The target is the anti-sigma-factor antagonist from Intrasporangium.

Target sequence: MEDVNESGLVHVTLDERSLPHDLLLLRASTAECLTRGRGSVVVDISSLRRLSSETIAALLWTRRKCSGLGIGFTIVGARAAAAQSLSRCGMAEQLTVGGG

Starting nanobody (numbered sequentially, like the target): EVQLLESGGGLVQAGDSLRLSCAASGRTFGIVAMGWFRQAPGKEREFVAAIPLSDGFAYYADSVKGRFTISRDNAKNTVYLQMNSLKPEDTAIYYCAAIRLEYLSSGLISAKYTYWGQGTQVTVSS

Structure prediction before any mutation:
């Protein structure tokens, strides 16, 4: 019947004012998906004007871990500068179209 | 129920070190991270440090980076906060906290600090 616990969506919003805490939540939530071997991760960066190196490293870690287990990983809300940074480090495929 | 028991607080001089401990007991399944917050008189509770239980990659507030180290003991469901080079500004009640993931009916997974300890006082005199 319906697989209630076979898919789960992790949604984490990154905010400059609470960034270390938000990155912890992202890491802990992603690790749960990795442990279960299923799910997807969405990270909303719409509140970030620019991406710190710590944030980029966290997003790269998330992409690497999710890719290894076939877990979806999408970044939403990237502003122009952030999107350029993500494209330059090879994460263009994780960005939603246009916005979309 | 999960209970968090802090210990290790006290009165020390500026420059000294302290080590706080937080042991989790009870129904600990589903806890994915543990950490520390602190609250100084007249201020809001602020994040200090936390560590996911899945690995040892810890996160720190900027005000404590390089001076504080969080670590964990998997076998004892315990986290530690080693506080070095203490300053009077570090004076606060230190609270242990634990994160449980909630699976919502919408299919979303929500992470919240679900459990809090009662706190341990750290006082740093100049």
């Amino acid at each position: 019947m319906e697989d209630v616990n076979e898919s789960g969506l992790v949604h984490v919003t990154l905010d400059e004012r609470s960034l270390p805490h938000d990155l912890l939540l992202l890491r802990a939530s992603t690790a749960e998906c990795l442990t279960r071997g299923r799910g997807s991760v969405v990270v909303d960066i719409s509140s970030l004007r620019r991406l710190s190196s710590e944030t980029i490293a966290a997003l790269l870690w998330t992409r690497r871990k999710c890719s290894g287990l076939g877990i979806g990983f999408t970044i939403v809300g990237a502003r122009a500068a952030a999107a350029q940074s993500l494209s330059r480090c090879g994460m263009a495929e994780q960005l939603t179209v246009g916005g979309g | 129920e999960v209970q968090l028991l802090e210990s290790g607080g006290g009165l020390v001089q500026a420059g000294d070190s302290l080590r706080l401990s937080c042991a989790a007991s009870g129904r600990t399944f589903g806890i994915v991270a543990m950490g520390w917050f602190r609250q100084a008189p007249g201020k809001e509770r602020e994040f200090v440090a936390a560590i996911p239980l899945s690995d040892g990659f810890a996160y720190y507030a900027d005000s404590v980076k390089g001076r504080f180290t969080i670590s964990r003991d998997n076998a004892k469901n315990t986290v530690y906060l080693q506080m070095n080079s203490l300053k009077p500004e570090d004076t606060a009640i230190y609270y242990c906290a634990a994160i449980r993931l909630e699976y919502l009916s919408s299919g979303l997974i929500s992470a919240k600090y679900t459990y809090w300890g009662q706190g341990t006082q750290v006082t740093v005199s100049s």

All structures and outcomes here are computed, and none was checked by experiment.

The first mutant carried A50T and I51D in CDR2, and its predicted affinity fell sharply. A50 had rested against the target's L24, which I51 only grazed. The mutant could not be placed reliably, so its contacts are unknown, but added polarity may have suited this leucine poorly. The starting design remained the template.

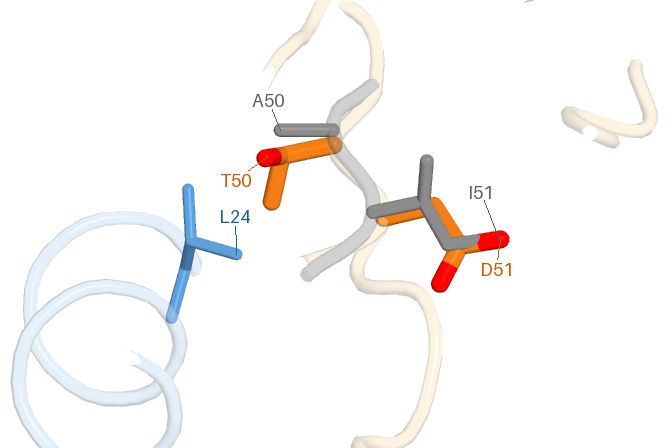
A50T and I51D on the template's pose near target L24, with old side chains gray, new ones orange and target residues blue. These views use one predicted model apiece and draw its polar contacts as dashes; the text goes by what most predictions agree on, which may be fewer bonds.

With F57W and Y59S in CDR2, plus G107Y and L108V in CDR3, the modelled interaction became much weaker. In the template, F57 and Y59 had covered target R27, with Y59 also reaching L23 and L24, while G107 and L108 met target L9. Both regions changed at once, and no dependable pose emerged to show which mattered.

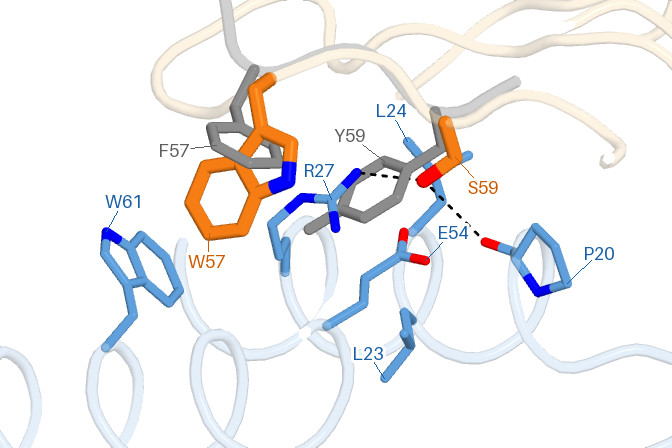
Y59S and F57W with target P20, L23, L24, R27, E54 and W61.

I51M with Y59L was far inferior by the score, and its placement was uncertain. I51 had contributed little direct contact, whereas Y59 had spread across the target's helix. Leucine may have been unable to replace that broad ring, although I51M could also have disturbed the binder.

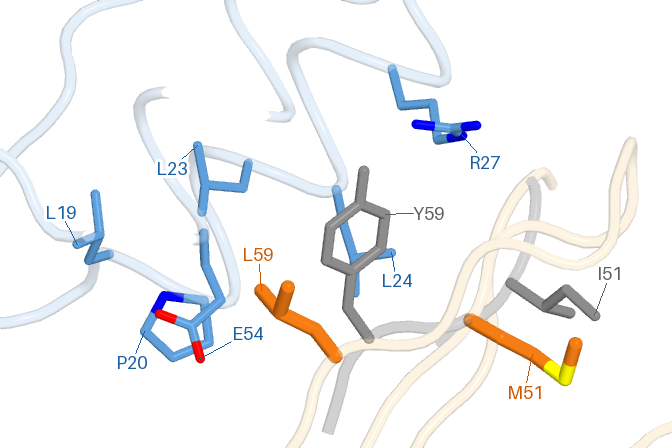
Y59L and I51M with target L19, P20, L23, L24, R27 and E54.

A58T in CDR2 and Y103R in CDR3 lowered predicted affinity. Position 58 made no lasting contact in either form. Y103 had hydrogen-bonded to target E32 and lain against R36, but arginine put a positive charge beside that same R36, suggesting repulsion. Hydrogen bonds from binder G107 to target L9 and from binder Y113 to target H21 also disappeared.

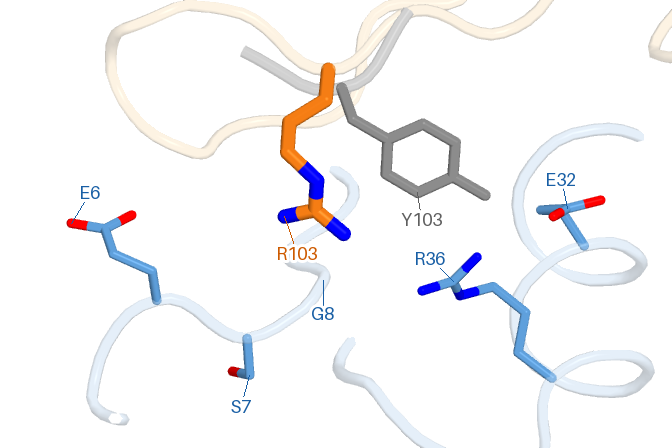
Y103R with target E6, S7, G8, E32 and R36.

The F57T and L108F mutant was much less likely to bind, by the model. Threonine removed the ring that had lain on target R27, and phenylalanine added bulk where L108 had met target L9. Without a credible pose, the two effects could not be separated.

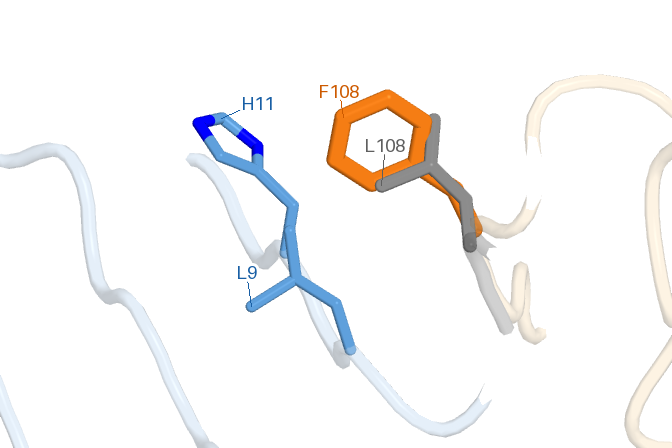
L108F with target L9 and H11.

After A50V and G107L, predicted affinity dropped steeply and no reliable complex formed in the model. Both mutations enlarged small residues: A50 against target L24, and G107 at a backbone hydrogen bond with target L9. Crowding or the loss of glycine's flexibility may have been responsible.

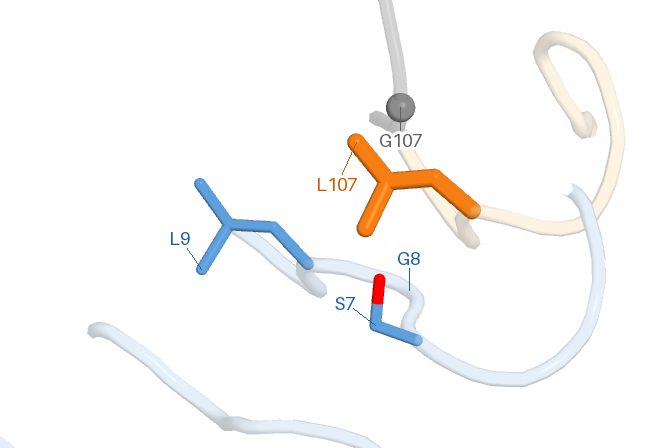
G107L on the template's pose, with target S7, G8 and L9.

P52V and F57H, both in CDR2, strengthened the modelled interaction. Proline had contacted target L24 and R27, while valine contacted R27 and A28. Histidine kept a flat ring against R27, and binder Y59 gained contact with target P20. The loop may have fitted the helix better, though neither mutation was tested alone. This mutant became the template.

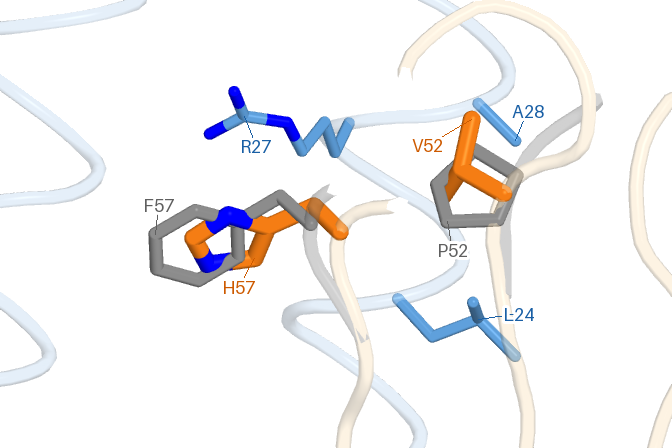
P52V and F57H with target L24, R27 and A28.

Y59F with G107L proved far inferior by the score. F59 retained target L23, L24 and R27 but lost P20, and L107 merely brushed target G8 in place of glycine's backbone bond to L9. The binder shifted, gaining a hydrogen bond from H57 to target R27 but losing the salt bridge from framework K65 to target E54 and contacts with target H21. Even these modest changes apparently disturbed a wide area.

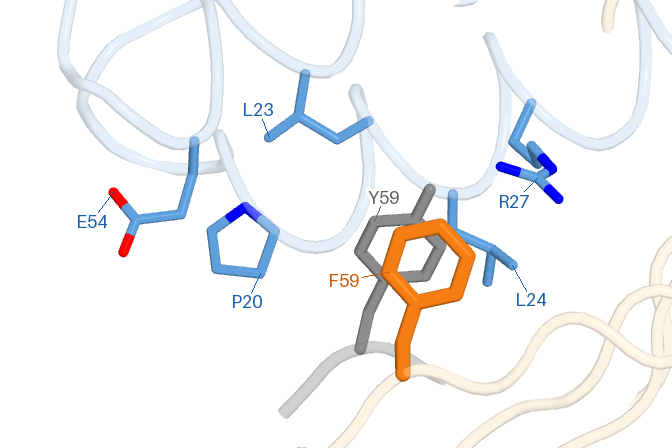
Y59F with target P20, L23, L24, R27 and E54.

Combining V52D with Y103R caused a large fall in predicted affinity and left the pose unresolved. V52 had offered a nonpolar surface to target R27 and A28, and Y103 had engaged target E32 and R36. Aspartate near R27 might look attractive, but burying a charge is costly, and R103 may again have been repelled by R36.

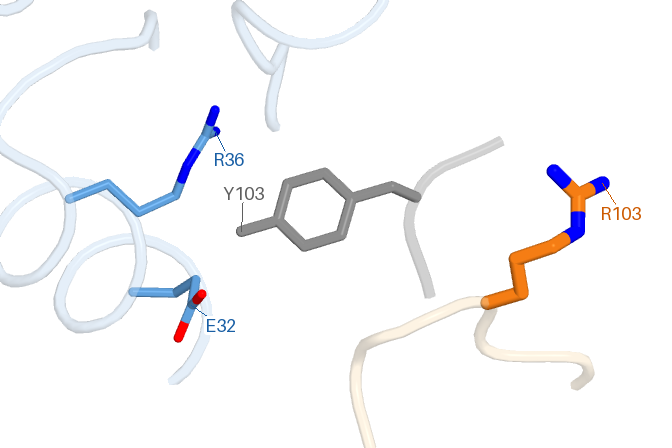
Y103R on the template's pose, with target E32 and R36.

L104T and A111V in CDR3 made the design more likely to bind, by the model. Position 104 had no persistent contact before or after. A111 had scarcely reached target L25 and S29, whereas valine settled against L25. Binder A33 gained target L24, and binder I109 gained target S29 and C33, although Y113 lost target H21. Better filling of the space beside the helix is a plausible explanation, but L104T may have contributed. Both mutations entered the template.

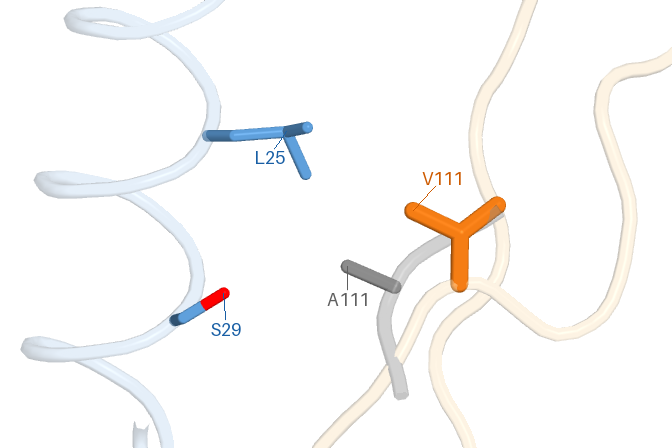
A111V with target L25 and S29.

The modelled interaction weakened with V32L in CDR1 and I99T, L108F and I109L in CDR3. Binder L32 added target E32 to its contact with A28, T99 lost a marginal contact, and F108 stayed on target L9. L109 gained a backbone bond to target H11 but gave up isoleucine's contacts with S29, E32 and C33. As the pose moved, binder Y103 also lost its packing on target E32 and its hold on R36. CDR3 seemed to have traded helix contact for strand contact at a net cost.

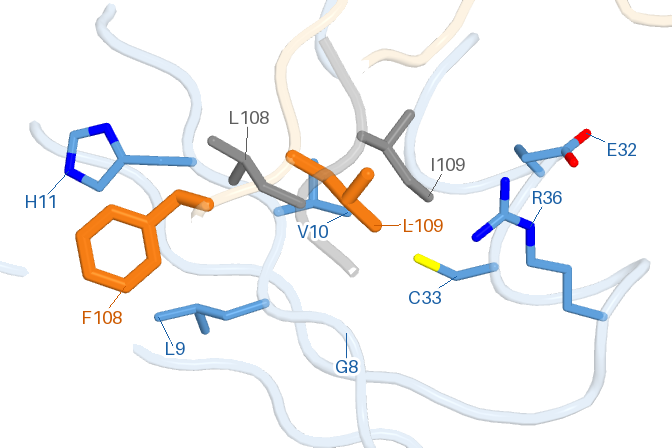
I109L and L108F with target G8, L9, V10, H11, E32, C33 and R36.

For L108D with Y113T, predicted affinity was much lower. Aspartate only skimmed target G8 and L9, where leucine had sat against L9, and neither residue at 113 held a stable contact. Binder I109 also lost target S29, E32 and C33, suggesting a looser fit of CDR3.

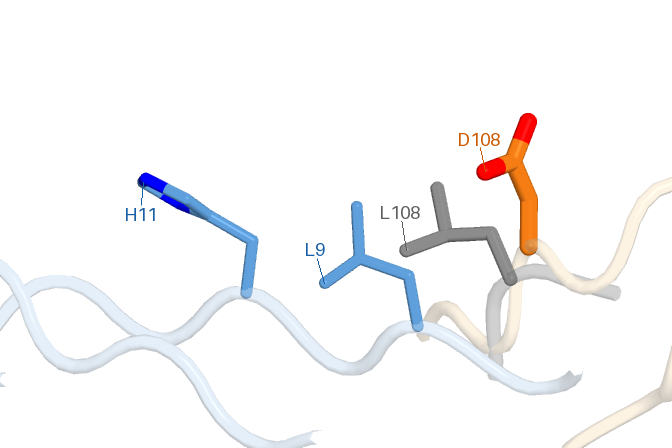
L108D with target L9 and H11.

Pairing I99S with L108D gave a far weaker modelled interaction. Serine lost isoleucine's faint contact with target H21 and L24, while D108 still lay against target L9. The clearer losses were elsewhere: G107's backbone bond to target L9, Y103's packing on target E32 and I109's on target S29. The effect may therefore have been indirect.

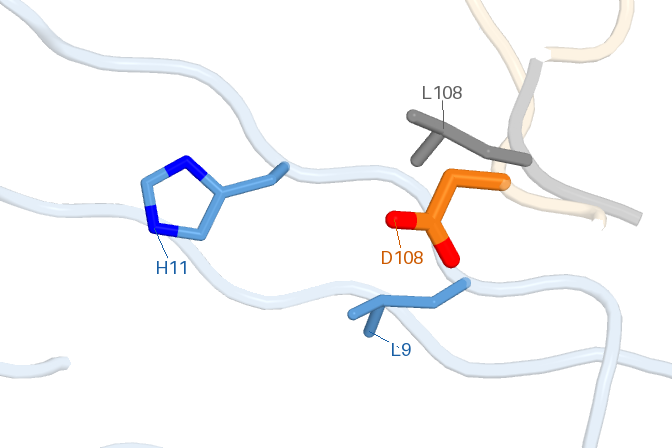
L108D with target L9 and H11.

Y59W and Y103F together ranked far lower by the score. W59 kept target L24 and R27 but lost P20 and L23, and F103 kept its packing but lacked the hydroxyl to bond with target R36. The binder moved, breaking the salt bridges from D55 to target R27 and from K65 to target E54, and bringing its own D62 close to the like charge of E54. The larger ring may have forced this shift.

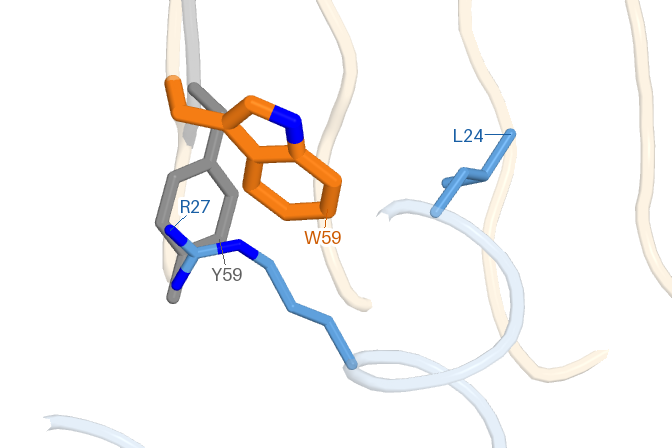
Y59W with target L24 and R27, with the old binder laid onto the new pose.

V52Y with G107L was less likely to bind, by the model. Tyrosine kept target R27 and A28 and added A31, while L107 touched target S7 in place of the backbone bond to L9. Binder Y113 regained target H21, but V32 lost target A28 and I109 lost target S29. The bulkier side chains perhaps displaced their neighbours.

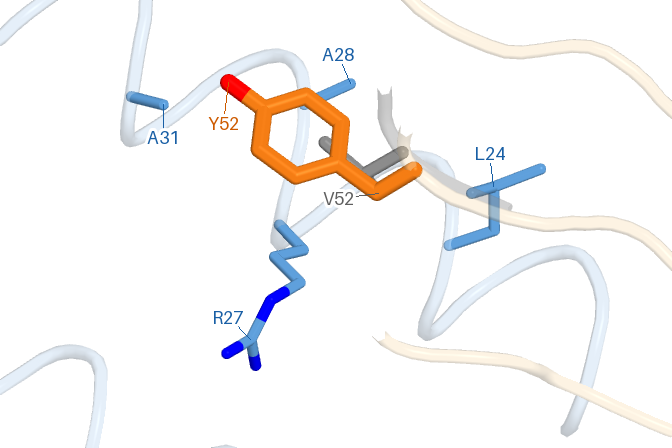
V52Y with target L24, R27, A28 and A31.

With M34L in CDR1 and I99S, L108D and Y113T in CDR3, predicted affinity rose. Position 34 stayed clear of the target, S99 made only glancing contacts, and D108 remained against target L9. T113 hydrogen-bonded to target H21, where Y113 had made no lasting contact. Framework F37 also reached H21, and V111 gained target S29. G107's backbone bond went to target G8 instead of L9, while Y59 lost target P20 and Y103 lost its packing on target E32.

The CDR3 mutations had fared badly in pairs, and the contacts do not fully explain the reversal. Smaller residues at both 99 and 113 may have made room around H21, or M34L may have adjusted the core. All four were carried into the template.

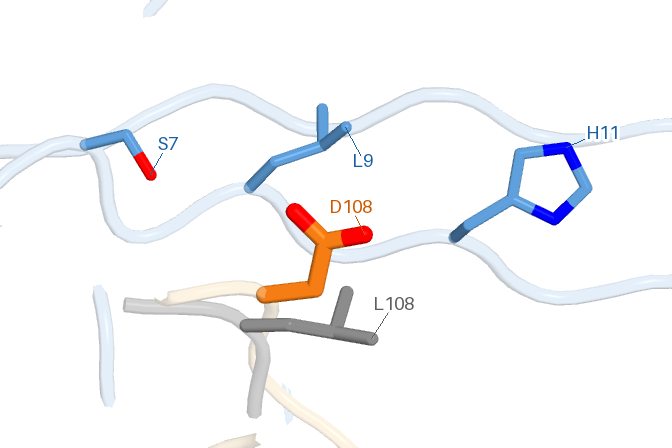
L108D with target S7, L9 and H11.

I51P with I109V sharply weakened the modelled interaction, and no trustworthy pose was found. I51 had hardly touched target L24, but proline could have distorted the binder's backbone. I109 had nestled against target G8 and V10 and made a backbone bond to L9, and the shorter valine may have filled that space less well.

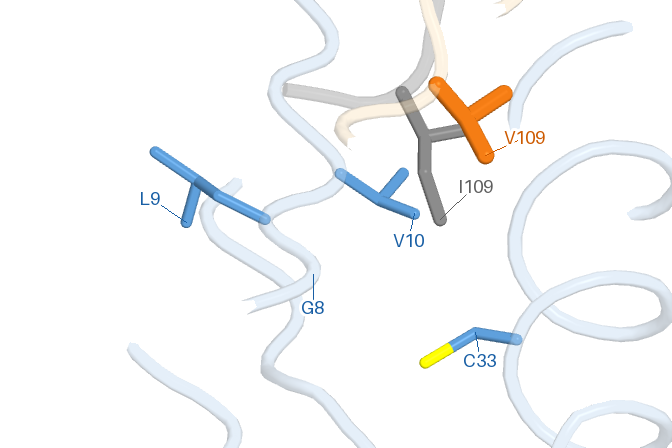
I109V with target G8, L9, V10 and C33.

The best design thus carried M34L, P52V, F57H, I99S, L104T, L108D, A111V and Y113T. It was far superior to the start by the score, with a confidently predicted interface.

Final sequence: EVQLLESGGGLVQAGDSLRLSCAASGRTFGIVALGWFRQAPGKEREFVAAIVLSDGHAYYADSVKGRFTISRDNAKNTVYLQMNSLKPEDTAIYYCAASRLEYTSSGDISVKTTYWGQGTQVTVSS

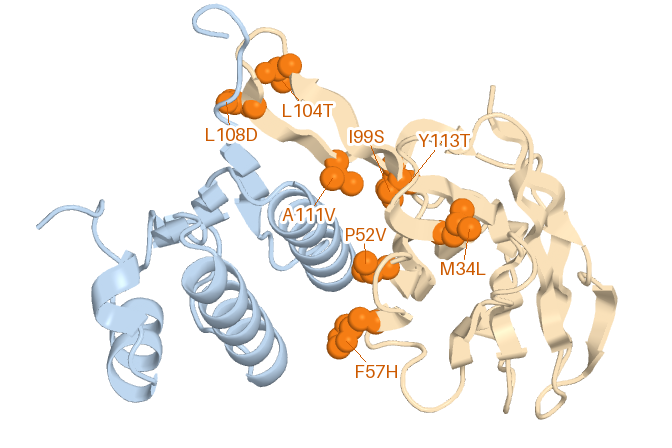
The final complex, with the target pale blue, the binder pale orange and side chains that differ from the start as orange spheres.

The predictions favored a binder that covered both the target's helix around L24 and R27 and its strand at L9 and V10. Against the helix, they favored small nonpolar residues at binder positions 32, 33, 50 and 52, histidine at 57, tyrosine at 59 and valine at 111. Binder D55 and K65 supplied opposite charges to target R27 and E54, while F37, F47 and the hydroxyl of T113 met target H21. In CDR3, the preferred design kept L101 on target E32, Y103 at target R36, and glycine at 107 and isoleucine at 109 for backbone pairing with target G8 and L9.

The predictions argued against a positive charge at 103 beside target R36, bulk at 50 or 107, aspartate or tyrosine at 52, and replacing I51, Y59 or I109. Aspartate at 108 was favored only together with L34, S99 and T113. Because every mutant carried several mutations, these preferences are inferences from combinations.